Client: The target is a helix-turn-helix transcriptional regulator from Mammaliicoccus.

Target sequence: MICLKDPKQFREIIYKKGLSNSGLSKKANVSAATIHNLTREMSFITPITAKKICDALDLDFDVIFRIIENDTTKKSTLA

Starting antibody Fv, numbered sequentially along each chain: VH: QVQLVQSGAEVKKPGSSVKVSCKASGGTFSIHFISWVRQAPGQGLEWMGRILPILDRTNYAQKFQGRVTITADKSTSTAYMELSSLRSEDTAVYYCARGISPYAPSIGYFAYWGQGTLVTVSS VL: DIQMTQSPSSVSASVGDRVTITCRASQGIDDVLAWYQQTPGKAPKLLIYAASSLESGVPSRFSGSGSGTDFTLTISSLQPEDFATYYCQQAYDLPYTFGPGTKVDIK

Predicted structure:
Amino acid sequence: MICLKDPKQFREIIYKKGLSNSGLSKKANVSAATIHNLTREMSFITPITAKKICDALDLDFDVIFRIIENDTTKKSTLA
Amino acid sequence: QVQLVQSGAEVKKPGSSVKVSCKASGGTFSIHFISWVRQAPGQGLEWMGRILPILDRTNYAQKFQGRVTITADKSTSTAYMELSSLRSEDTAVYYCARGISPYAPSIGYFAYWGQGTLVTVSS
Amino acid sequence: DIQMTQSPSSVSASVGDRVTITCRASQGIDDVLAWYQQTPGKAPKLLIYAASSLESGVPSRFSGSGSGTDFTLTISSLQPEDFATYYCQQAYDLPYTFGPGTKVDIK
């Protein structure tokens, strides 16, 4: 599962790029609702959506996103 | 098929606490927000808060901040909502609900609901 | 908090009627709106998400429209099973909030 590292950092990056949420939505071809949710709430996005946002911002994935291990009832530690 | 099954009805005295359970089956538990929504008799729907089990991350409506605690047990795929300092106006059916998917903005479109738990606070 | 209002609060209608319910948000919420149907004694059922997208298994006589602050749910030809209370809900910002409901009664 993919989420933002830091929603505040993400908002600052968008601002410094001269973009609004609607501007990023248009540039990335991602719904405005998805961008809004991402900037204000911790939520997951698809790999395709993450790539669209990274391409629109000219950033590497690891600058703004992290991967969370999905759907495990226990950590990969002890059985 | 995704199913949410809640604990049974409860009768409580003012000032006490209630803890309602919501067991999920038929899908992935840990990556989905579980929300709690209540409905007083003859009234509308009120969102109380939510938890994301994989991150143990909660959000609470300001109205309930300080009185509600939402937790999850990933090993049993069960979410819990505890409401303390109960008053007569807390008499309601309490629902757990899950969004269509874990992805924005679908987290907030509640496609799956528990059967509801009536909590009666008698004065 | 984003306040949601609905109009009318109730409507009396006959089988076969076209029913229109409106919902208004206190601020712009884009298309991030859901509609629910609730029959007495049951949990709400999701009908429409993203203002206009029909949930799986929901009959095509239900449709939704709108964006920004003004939204509409339409039932093109009312059926006996459609007598229920309908709620709109915004999913744009926390806390998620619901409209007060519109009761559709048999005439």

Consultant: The structures and binding changes here are all computed, reflecting how a model judges each variant's interface, and none is measured.

Client: What does L to M at position 55 of VH do?

Consultant: It is predicted to be neutral, so the starting design remains the baseline. In CDR-H2, L55 rests against the target's M42 and I68, while methionine reaches only M42. Another hydrophobic side chain of similar size seems acceptable here, even without the I68 contact.

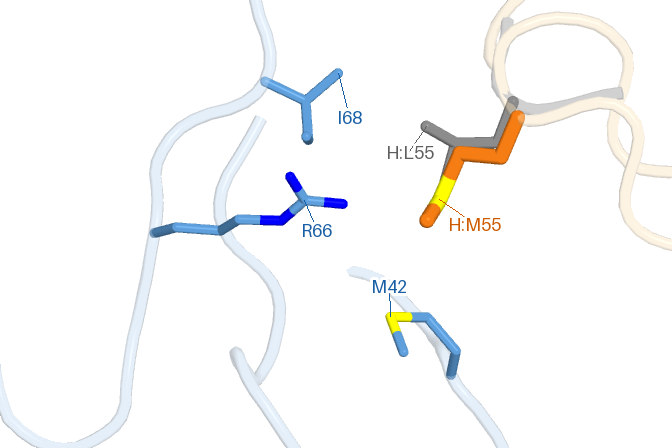
L to M at VH position 55 near the target's M42, R66 and I68, with the old side chain gray, the new one orange and target residues blue. Here and below, any dashes link polar atoms that lie close in one sampled model; the text counts only contacts that most of the models share.

Client: And V to D at position 32 of VL?

Consultant: The modelled interaction stays about the same, and valine is retained. This CDR-L1 residue sits against A33 in a target helix, whereas aspartate only grazes A33 and H36. Elsewhere, VH A104 picks up the target's T34 and VL L94 loses E41, changes that may offset each other.

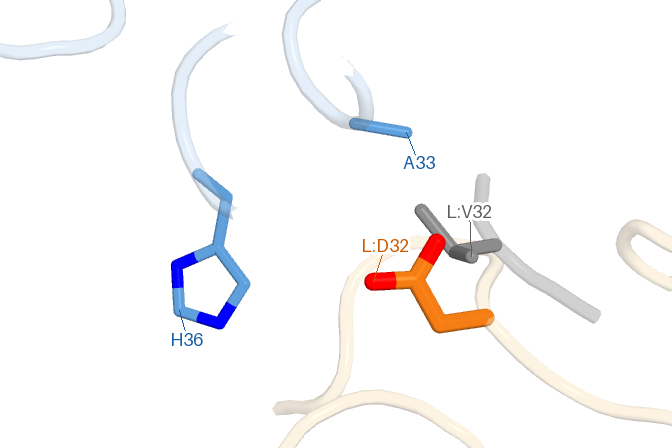
V to D at VL position 32, with the target's A33 and H36.

Client: How about I to R at position 54 of VH?

Consultant: That variant is a poorer predicted binder and is set aside. I54, in CDR-H2, leans on I68 in a target strand. With arginine the complex cannot be placed reliably, so its contacts are unknown. A long, charged side chain is plausibly a bad substitute in a pairing of two hydrophobic residues.

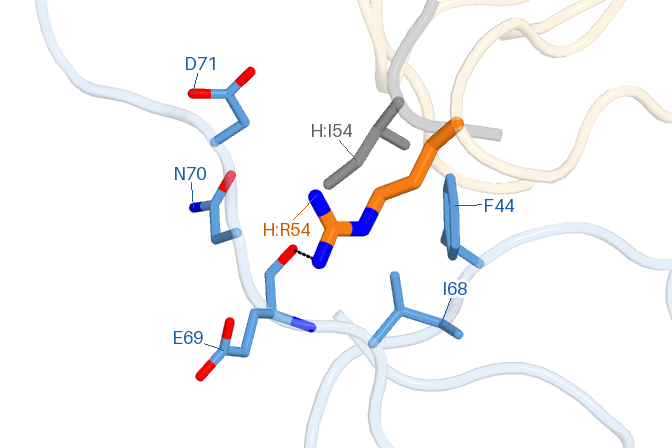
I to R at VH position 54, with the target's F44, I68, E69, N70 and D71.

Client: What happens with L to Y at position 52 of VH?

Consultant: The modelled interaction gets weaker, so leucine stays. L52, also in CDR-H2, lies against the ring of the target's F44. The tyrosine variant has no dependable bound arrangement to inspect, but its larger, rigid ring may not fit where leucine does.

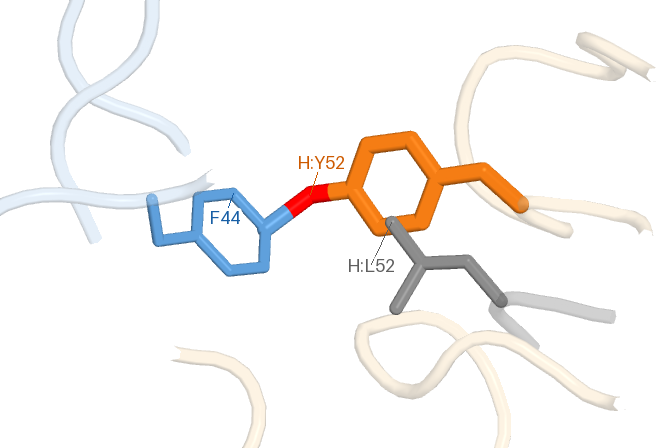
L to Y at VH position 52, with the target's F44.

Client: What about P to R at position 102 of VH?

Consultant: This substitution is predicted to be deleterious and is dropped. P102 in CDR-H3 presses against the target's M1 and F44, and with arginine the binding geometry becomes uncertain. Arginine brings charge to a nonpolar patch and removes proline's restraint on the backbone, and either could matter.

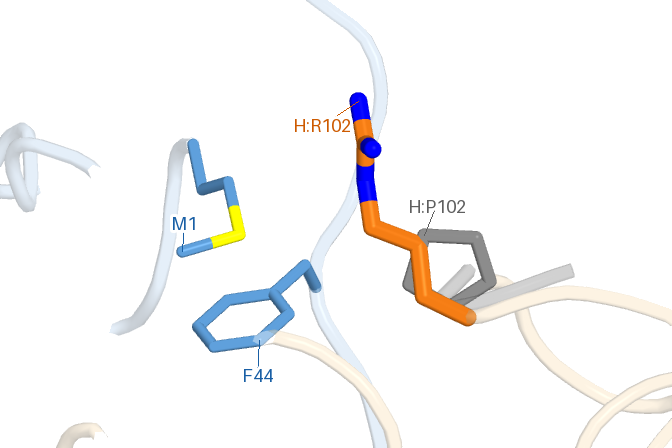
P to R at VH position 102, with the target's M1 and F44.

Client: And P to T at position 102 of VH?

Consultant: It too is a poorer predicted binder, leaving proline in the baseline. No reliable arrangement emerges to replace the packing on the target's M1 and F44. Threonine is small and uncharged, so bulk and charge cannot explain both results. Proline's nonpolar ring, or the shape it gives the loop, is the likelier requirement.

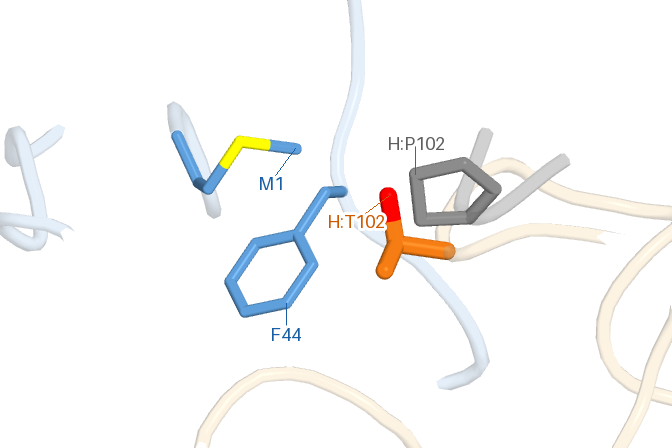
P to T at VH position 102, with the target's M1 and F44.

Client: How does Y to W at position 103 of VH fare?

Consultant: Predicted binding weakens, and the baseline is unchanged. Y103 in CDR-H3 nestles among the target's M1, F44, I45 and T46. Tryptophan leaves the docking uncertain. It is still aromatic, so I suspect its double ring is too large or the wrong shape for this site.

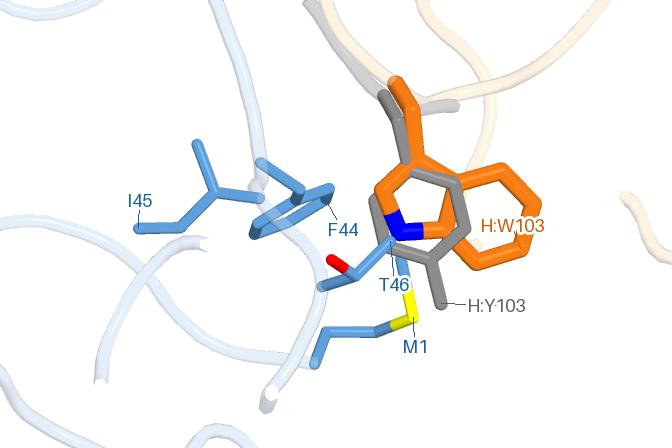
Y to W at VH position 103, with the target's M1, F44, I45 and T46.

Client: What does F to K at position 33 of VH do?

Consultant: It gives a better predicted binder, which becomes the baseline. In CDR-H1, phenylalanine only brushes the target's M42. Lysine forms a salt bridge with E41 and a hydrogen bond to the M42 backbone, so its amine appears to suit this loop's polar groups better than a ring does. VH A104 also gains contact with T34 and VH I107 with E41, while VL L94 loses E41.

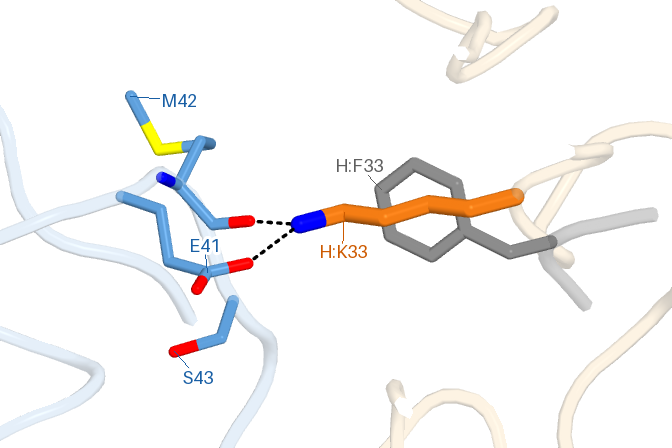
F to K at VH position 33, with the target's E41, M42 and S43.

Client: And Y to R at position 96 of VL?

Consultant: The modelled interaction gets stronger, and arginine joins VH K33 in the baseline. Y96 in CDR-L3 hydrogen-bonds to the target's E41, and arginine turns that into a salt bridge. Pairing the carboxylate with a full positive charge probably explains the gain, though VH P105 also comes to rest on the target's T34.

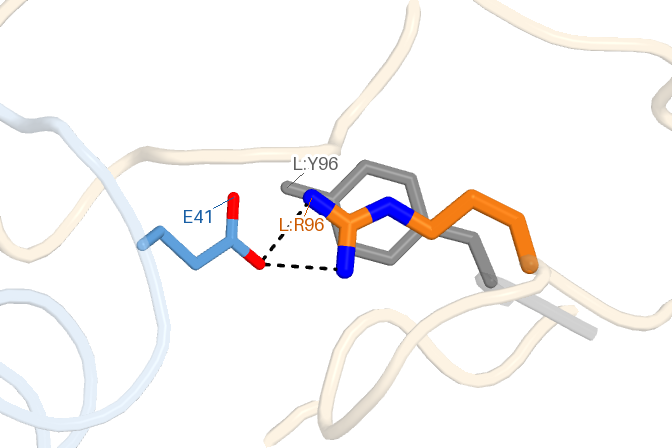
Y to R at VL position 96, with the target's E41.

Client: What about R to K at position 57 of VH?

Consultant: This one is predicted to be neutral, so arginine stays. R57 in CDR-H2 lies along the target's M42, which lysine scarcely reaches. That packing seems to contribute little, at least when the positive charge is preserved.

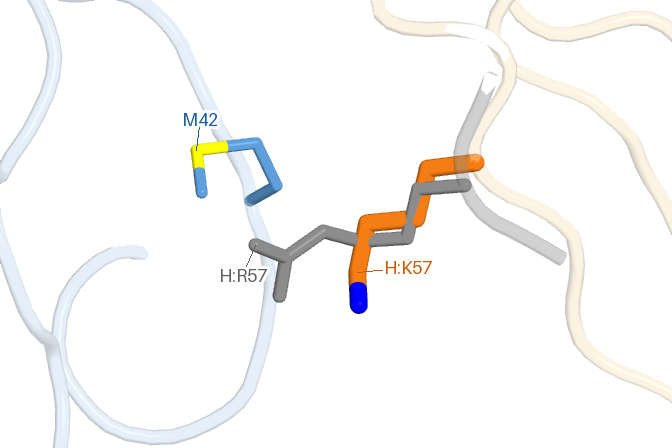
R to K at VH position 57, with the target's M42.

Client: How about R to I at position 96 of VL?

Consultant: Isoleucine is predicted to be deleterious, and the baseline keeps R96. The salt bridge to the target's E41 disappears, and the shorter, nonpolar side chain finds no lasting partner. VH R50 gains packing against E41, but VH S30 loses a hydrogen bond to N70 and VH P105 leaves T34. Together with the tyrosine result, this suggests the position needs to reach E41, preferably with a positive charge.

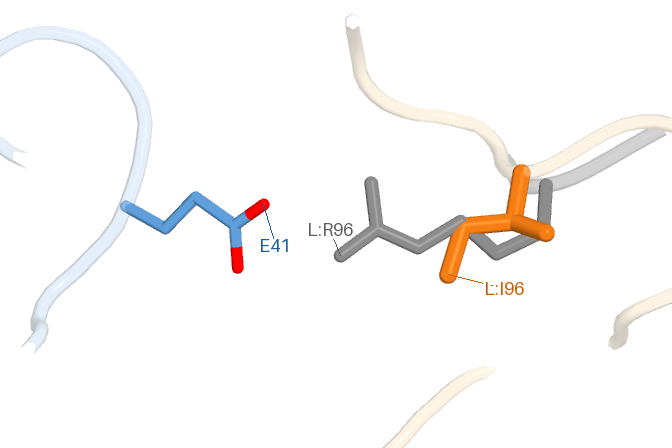
R to I at VL position 96, with the target's E41.

Client: What happens with Y to F at position 103 of VH?

Consultant: The substitution is predicted to be beneficial and is carried forward. In the current baseline, tyrosine touches the target's M1, F44 and I45, and phenylalanine does the same, so the contacts do not explain the gain. Removing the hydroxyl may avoid burying a polar group among nonpolar ones. Given the tryptophan result, a single plain ring looks the best fit of those tried.

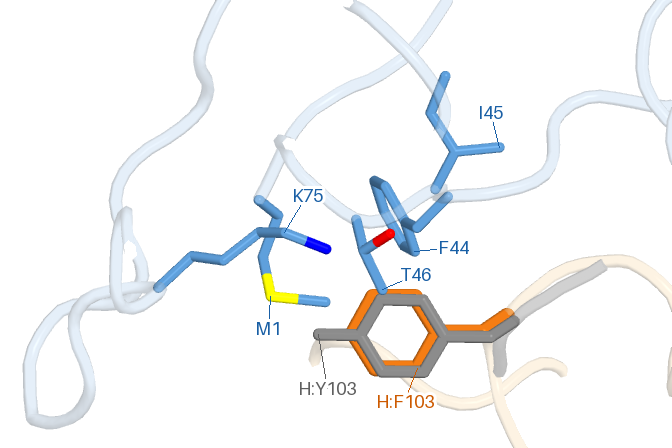
Y to F at VH position 103, with the target's M1, F44, I45, T46 and K75.

Client: And I to L at position 107 of VH?

Consultant: That makes a poorer predicted binder, so isoleucine remains. Both side chains meet the target's N37, E41 and S43, but with leucine a backbone hydrogen bond between VH P102 and the target's F44 is lost. Isoleucine branches closer to the backbone, which may help hold CDR-H3 in the shape that bond requires.

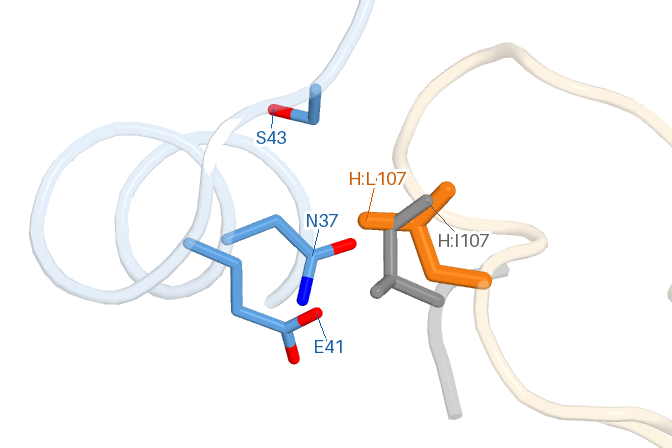
I to L at VH position 107, with the target's N37, E41 and S43.

Client: What does V to F at position 32 of VL do?

Consultant: The modelled interaction gets stronger, and F32 enters the baseline. By this stage valine has no consistent contact with the target, whereas phenylalanine reaches A33 and H36. The ring seems to fill space beside the helix that aspartate, in the earlier background, only skimmed.

The neighbours adjust too. VH S106 and I107 gain backbone hydrogen bonds to the target's N37. VH K33 gives up its E41 salt bridge and settles against M42, which VH L55 no longer touches. The benefit may therefore extend beyond the ring's own packing.

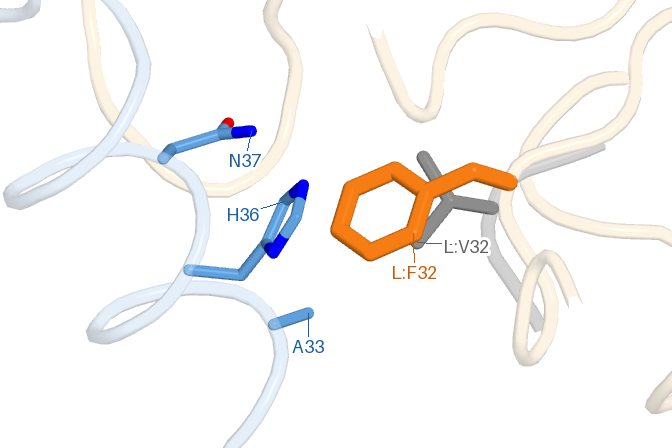
V to F at VL position 32, with the target's A33, H36 and N37.

Client: And S to G at position 106 of VH?

Consultant: Predicted binding gets weaker, so serine is kept. S106 in CDR-H3 makes a backbone hydrogen bond to the target's N37, while glycine holds no stable contact. VH A104 shifts onto A33, losing N37 and its backbone bond with F44, and VH P105 comes away from A33. Glycine has the same backbone bonding groups, so its extra flexibility is the likely cause.

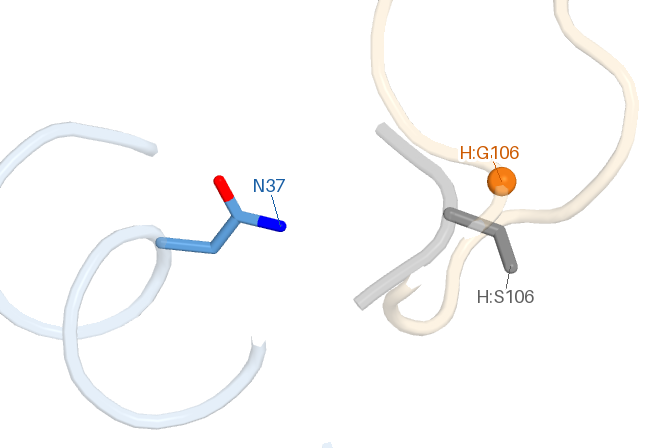
S to G at VH position 106, with the target's N37.

Client: Which design comes out best overall?

Consultant: The current baseline, a far better predicted binder than the start, with a confidently modelled interface. It carries F to K at position 33 and Y to F at position 103 of VH, plus V to F at position 32 and Y to R at position 96 of VL.

Final sequence: VH: QVQLVQSGAEVKKPGSSVKVSCKASGGTFSIHKISWVRQAPGQGLEWMGRILPILDRTNYAQKFQGRVTITADKSTSTAYMELSSLRSEDTAVYYCARGISPFAPSIGYFAYWGQGTLVTVSS VL: DIQMTQSPSSVSASVGDRVTITCRASQGIDDFLAWYQQTPGKAPKLLIYAASSLESGVPSRFSGSGSGTDFTLTISSLQPEDFATYYCQQAYDLPRTFGPGTKVDIK

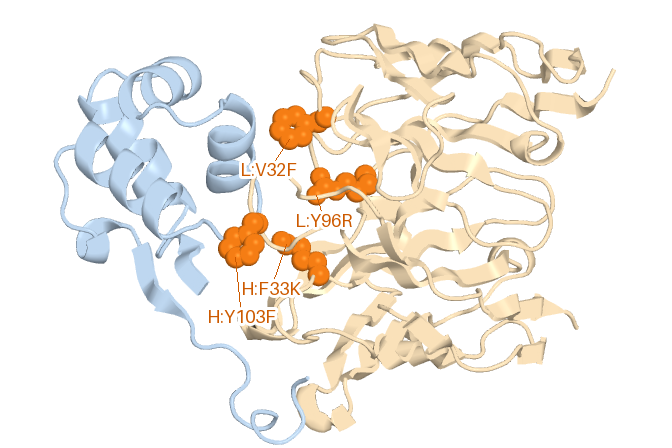
The whole final complex, with the target pale blue, the binder pale orange and the side chains that differ from the start as orange spheres.

Client: So what does this target want from a binder?

Consultant: The predictions favor compact hydrophobic side chains on the patch formed by the target's M1, F44, I45 and I68, supplied by VH L52, I54, P102 and F103. At the target's E41 they favor positive charge, from VL R96 alongside VH R50, with VH K33 hydrogen-bonding to the neighbouring M42 backbone. On the helix, an aromatic ring at VL position 32 suits A33 and H36, and VL Y92 also engages H36.

They also favor preserving the shape of CDR-H3, where VH P102 and A104 make backbone hydrogen bonds to the target's F44, and VH S106 and I107 to N37. VH positions 55 and 57 tolerate the conservative substitutions tried. The things to avoid are larger rings at VH 52 and 103, arginine at VH 54, a nonpolar residue such as isoleucine at VL 96, and substitutions likely to loosen or reshape the loop at VH 102, 106 and 107.